A phenylalanine on a target helix lies at the heart of this site, ringed by side chains from a 65-residue minibinder. The target is holo-[acyl-carrier-protein] synthase from Treponema pallidum subsp. pallidum. Every structure and binding verdict here is computed, not measured.

Target: MIIGVGIDIVEIERFVSWTHNVRLLRRFFHQEEIVDFFKNHMRAQFLATRFAAKEAFGKALGTGLRNMELRNIRVCQNGWGKPRLEVYGAAQAMLAATGGTHIQVSLTHEREVASAIVIIEGEPL

Starting binder: MSVEEIREAILREAEKRGLSVSEKQLEYALRQYVELRDVFESLSIEEVVKALLRAINKAKGFPKQ

Predicted starting complex, target first:
Amino acid sequence: MIIGVGIDIVEIERFVSWTHNVRLLRRFFHQEEIVDFFKNHMRAQFLATRFAAKEAFGKALGTGLRNMELRNIRVCQNGWGKPRLEVYGAAQAMLAATGGTHIQVSLTHEREVASAIVIIEGEPL
Amino acid sequence: MSVEEIREAILREAEKRGLSVSEKQLEYALRQYVELRDVFESLSIEEVVKALLRAINKAKGFPKQ
């Protein structure tokens, strides 16, 4: 059952200066996302799509990202290249509080913008 | 890998690319390496050097010939 849906769109330009700012990288991204960012040649759109996914997750929860750290919302790839979200800490607790058990995510970027959609699945409480 | 090994690798790669790297740019790059050492340990030395040269370029750019 779908518990919530969120979508977010961000300007890629916002993240250009973030590509060389360690403090922002560590504040907003999981360590494994930072590893992947460097493997993705430090592209700004890489950061933008992941940031949009974290925002979309907050919208799908219905609470926004209050009281949670964005670095604990990790976009990762499976063996098929399909993205998925893993959540930890307060983000995991908020997911469980909604009755959410599974998270679907899709990412895209085009020219100047990046977007993500998140679907939370589970049993409503 | 040691900071000195990374320094030498940056300078070798810059020379191969015809890039001029100032002492301040090199110090900046090595500071990034130290601050992200745990991240860079998951990367090959080639990947690290490429990332640090990109960081230099994004921060101020290389001198134009």

That phenylalanine is the target's F38, initially met by the binder's L36, V39, F40, L43 and A51. Each round alters the binder and is compared with the current lead, at first the starting design. Substitutions carry forward only when they improve on it.

Does A to G at position 51 weaken or strengthen the association?

Prediction: It weakens it. A51, in the binder's third helix, rests against target F38, and the glycine variant has no reliable docking arrangement. Losing the methyl group may leave a gap or loosen the helix.

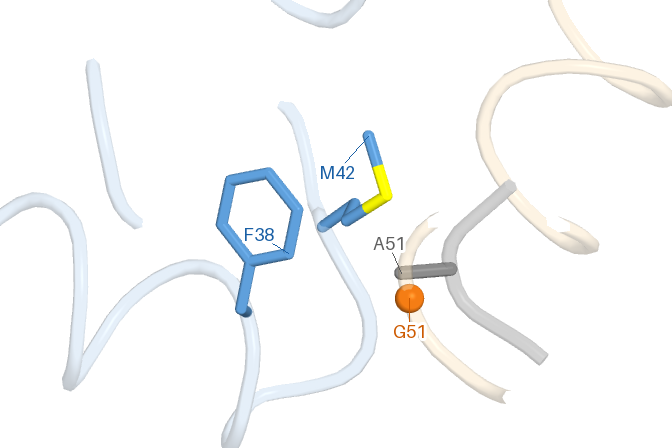
A to G at position 51 near target F38 and M42, with the old side chain gray, the new orange and target residues blue. Dashes in these pictures mark polar contacts in a single prediction; the text goes by what most predictions agree on, which may be fewer bonds.

Is S to Y at position 42, together with K to V at position 58, bad news for binding?

Prediction: Neither good nor bad. In the second helix, tyrosine meets target V35 just as serine does. In the third, valine keeps lysine's contact with target H20 but loses T19 and M42. Binder D38 gains a backbone hydrogen bond with target Q31, so gains and losses may cancel.

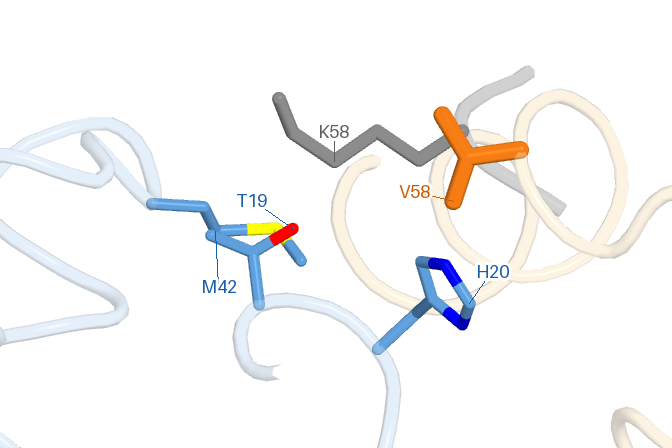
K to V at position 58, with target T19, H20 and M42.

Would you label Q to A at position 32, plus K to S at position 50, a gain, a loss or neutral?

Prediction: A loss. Q32, in the second helix, only grazes target H20 and V22, while K50, in the third, has no lasting target contact. The variant cannot be placed with confidence, which these sparse contacts do not explain.

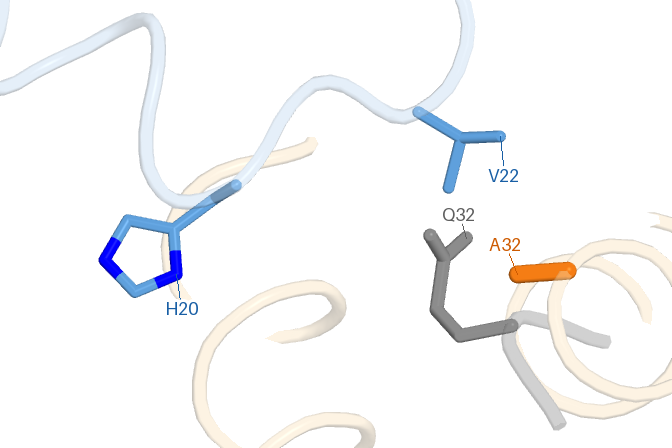
Q to A at position 32, with target H20 and V22.

With D to N at position 38 and V to L at position 39, would binding stay the same?

Prediction: No, it would fall sharply. In the second helix, D38 forms a salt bridge with target R26, and V39 nestles against target I34, V35 and F38. No dependable complex emerges. Asparagine removes the charge and leucine may crowd the patch, but we cannot apportion the blame.

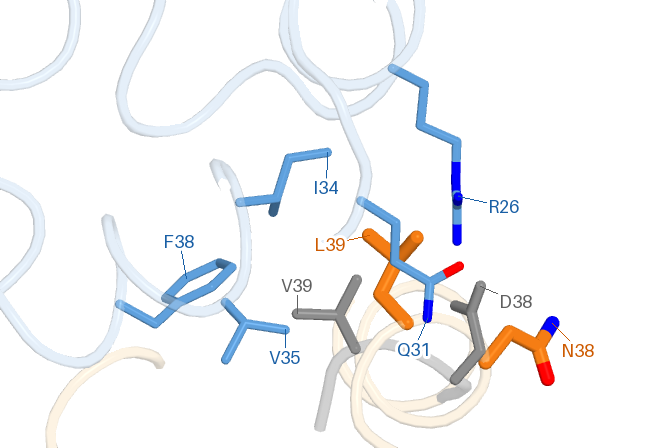
D to N at position 38 and V to L at position 39, overlaid on the earlier pose, with target R26, Q31, I34, V35 and F38.

Is D to L at position 38 worse at binding than the current lead?

Prediction: Yes, worse. Leucine cannot pair with target R26, and the binder's placement becomes uncertain. Both variants lacking this aspartate fare poorly, suggesting that its negative charge matters.

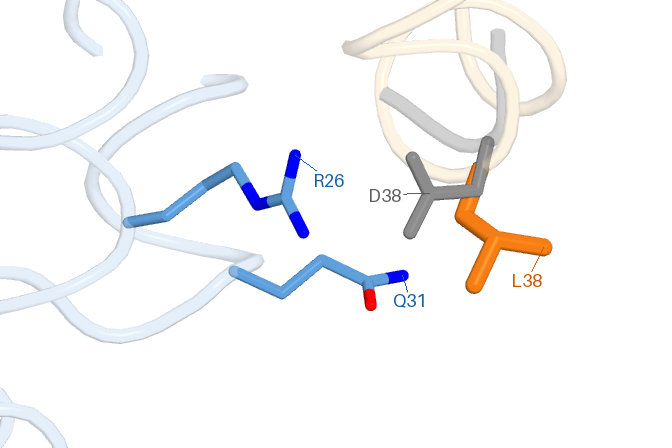
D to L at position 38, with target R26 and Q31.

Which way does binding move with E to Y at position 35?

Prediction: Neither way. This second-helix residue hydrogen-bonds to target R26 through its backbone, a bond tyrosine preserves. The ring adds packing against target V22, R23 and R26, yet more contact brings no evident benefit.

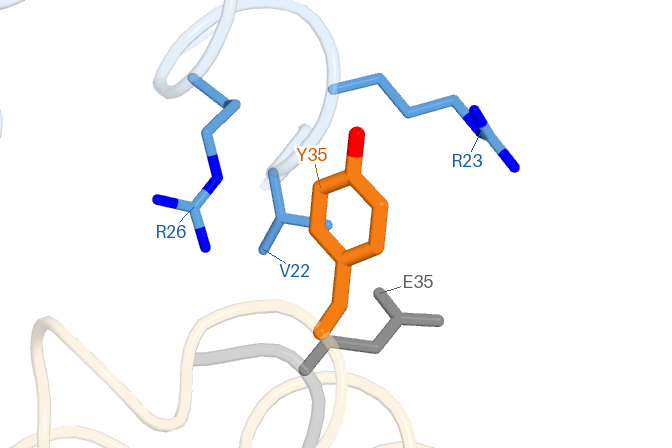
E to Y at position 35, with target V22, R23 and R26.

Does S to K at position 42 weaken or strengthen the association?

Prediction: It strengthens it. Lysine retains serine's contact with target V35 and reaches target E32 to make a salt bridge, the likely source of the gain. Elsewhere, binder D38 adds a hydrogen bond to target Q31, and binder K58 trades packing on target T19 for a hydrogen bond to the M42 backbone. This becomes the current lead.

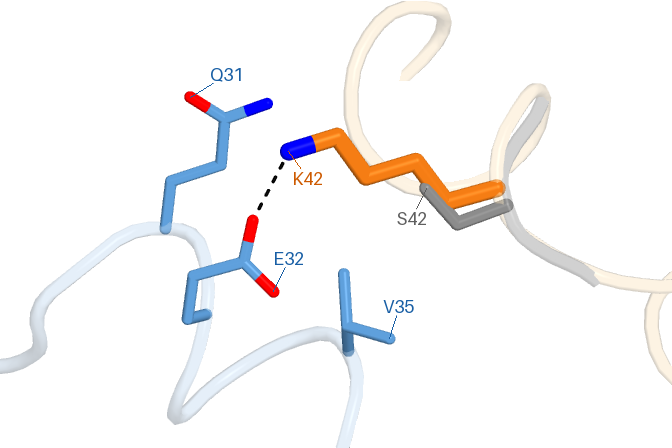
S to K at position 42, with target Q31, E32 and V35.

May I ask whether L to D at position 43 is bad news for binding?

Prediction: Yes, very bad news. L43, in the loop after the second helix, lies against target K39. An acid beside a lysine sounds attractive, but the variant finds no convincing fit. Leucine probably uses the lysine's hydrocarbon stem, which suits a short, charged group poorly.

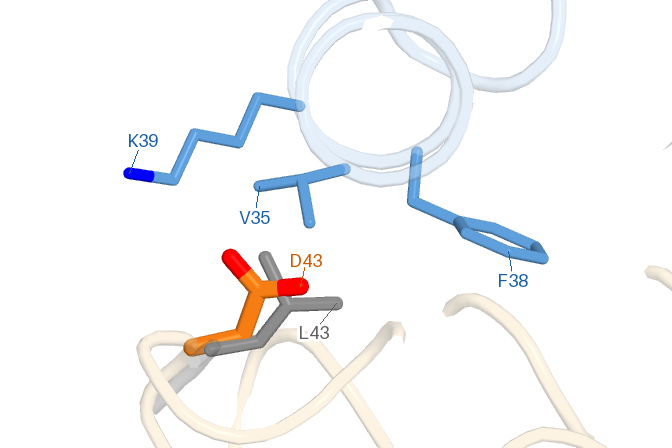
L to D at position 43, overlaid on the earlier pose, with target V35, F38 and K39.

Is Q to A at position 32, on its own, a gain, a loss or neutral?

Prediction: A large loss. Glutamine's light touch on target H20 and V22 disappears, as does the hydrogen bond from binder D38 to target Q31. These changes hardly account for such a drop; perhaps Q32 helps position the helix.

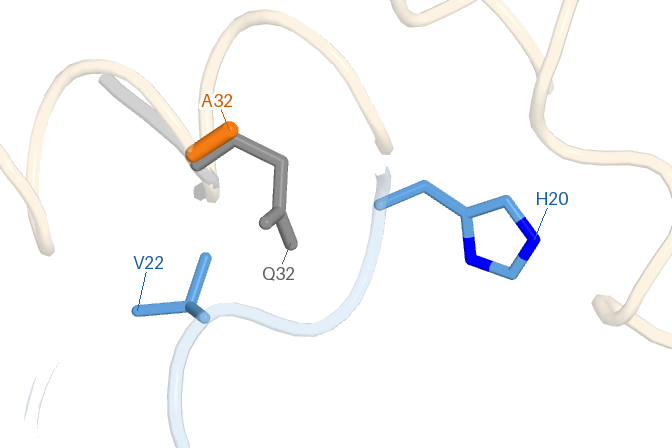
Q to A at position 32, with target H20 and V22.

If A to L at position 51 were the only difference, would binding hold steady?

Prediction: No, it would drop steeply. With leucine replacing the methyl group against target F38, no trustworthy arrangement is found. The space seems too tight for it.

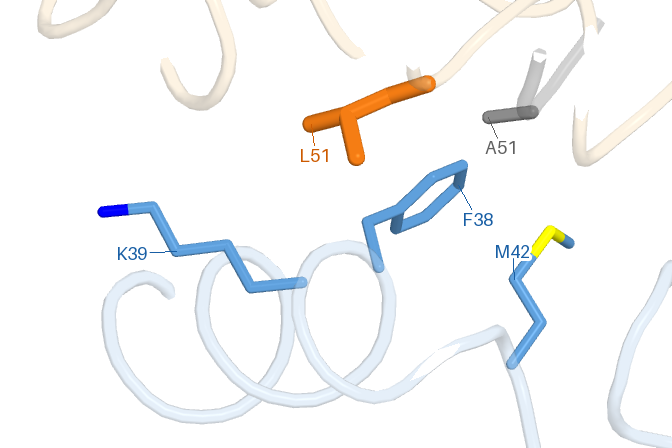
A to L at position 51, with target F38, K39 and M42.

Is K to R at position 58 worse at binding than the current lead?

Prediction: No, it is better. Arginine keeps lysine's hydrogen bond to the target M42 backbone, adds one to T19, and packs against T19, H20 and M42. Its broad, flat tip plausibly bridges partners that lysine cannot hold together. The current lead takes on R58.

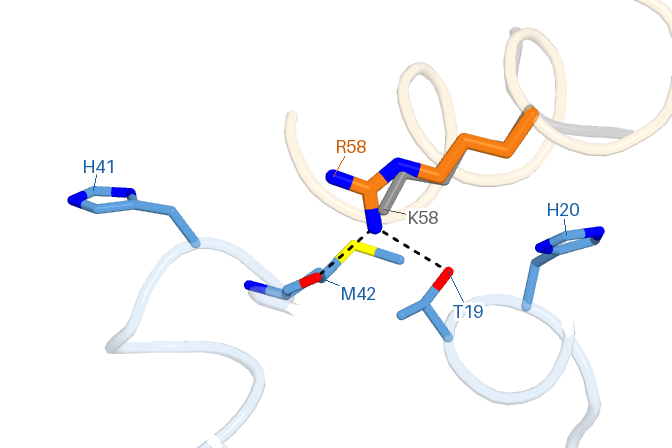
K to R at position 58, with target T19, H20, H41 and M42.

Which way does binding move with A to G at position 51 and A to L at position 55?

Prediction: Upward. A55, a turn along the third helix from A51, merely brushes target H20 and M42, whereas leucine packs against both and against F38. G51 only skims target F38 and M42, while binder E35 and D38 gain packing on target V22 and Q31, respectively. Glycine alone was unfavorable earlier, so leucine may compensate for it or use the room it frees. Leucine is never tried alone, and both substitutions join the current lead.

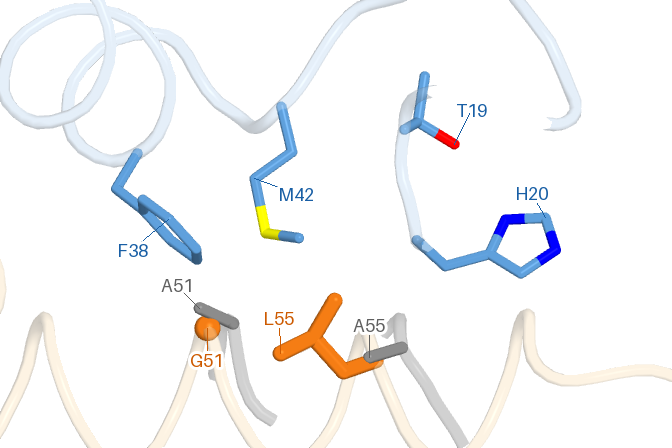
A to G at position 51 and A to L at position 55, with target T19, H20, F38 and M42.

Does A to K at position 59 weaken or strengthen the association?

Prediction: It does neither. From the loop after the third helix, both alanine and lysine make only glancing contact with target H20.

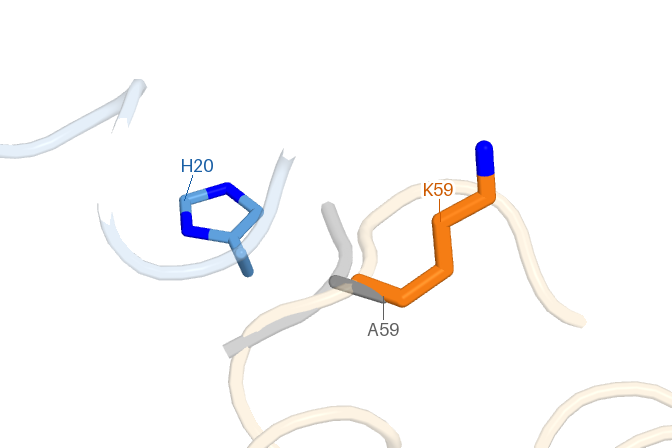
A to K at position 59, with target H20.

And is A to R at position 59 bad news?

Prediction: Neither good nor bad. Arginine also just grazes target H20. Unlike at position 58, it appears to find no hydrogen-bonding partner on the target.

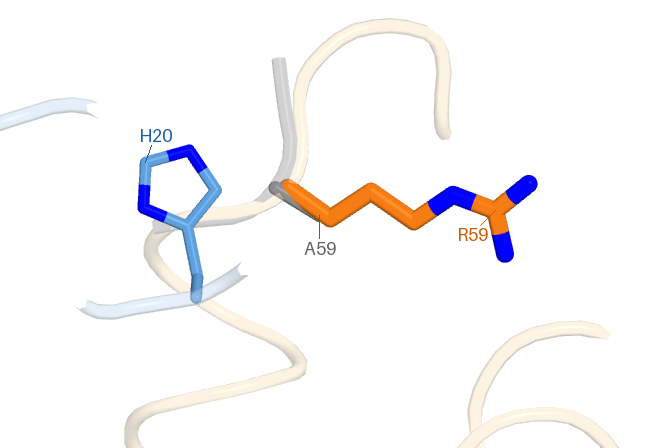
A to R at position 59, with target H20.

How would you label L to A at position 30: gain, loss or neutral?

Prediction: Neutral. Neither side chain engages the target consistently from this second-helix position. Binder E35 exchanges its backbone hydrogen bond with target R26 for packing, at no apparent cost.

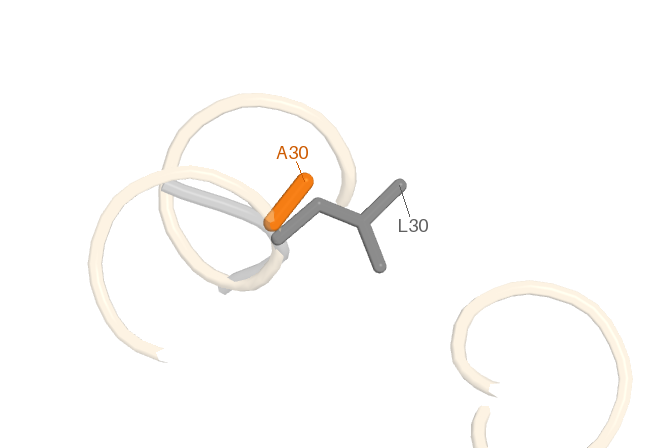
L to A at position 30, with no target residue near enough to draw.

With S to R at position 20 and Y to W at position 28, would binding remain the same?

Prediction: Yes, about the same. Loop position 20 has no stable target contact either way. In the second helix, Y28 by now scarcely reaches target H20, and tryptophan gives up even that, so little seems to be at stake.

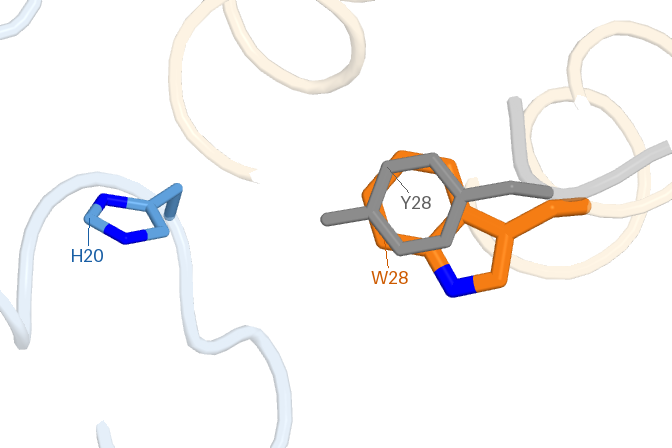
Y to W at position 28, with target H20.

The best design overall carries K42, G51, L55 and R58. It is predicted to bind far better than the start, with a confidently modelled interface.

Final binder: MSVEEIREAILREAEKRGLSVSEKQLEYALRQYVELRDVFEKLSIEEVVKGLLRLINRAKGFPKQ

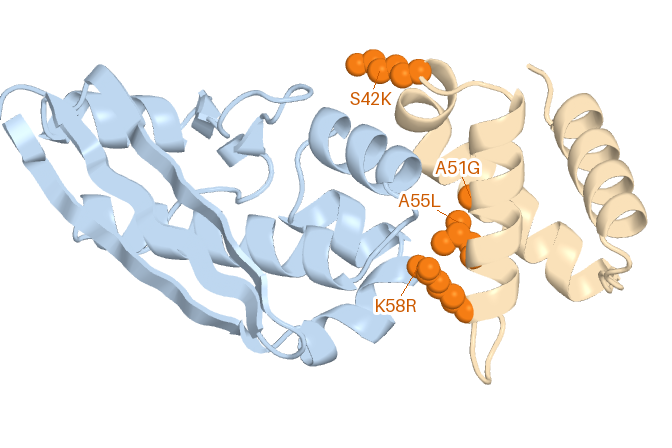
The final complex, with the target pale blue, the binder pale orange and side chains that differ from the start as orange spheres.

What, then, does this target want? The predictions favor a snug hydrophobic cover over its F38 and neighboring residues, supplied by binder L36, V39, F40, L43 and L55, although L36 and F40 are never varied. Position 51 should stay small, with glycine favored only alongside L55. Around this core, they favor an acid at binder position 38 for target R26, lysine at 42 for target E32, and arginine at 58 for target T19, H20 and the M42 backbone.

They disfavor removing the charge at binder position 38, putting aspartate at 43 or leucine at 51, and trimming Q32 to alanine, however modest its contacts look. The substitutions tried at 20, 28, 30, 35 and 59 offer no predicted gain.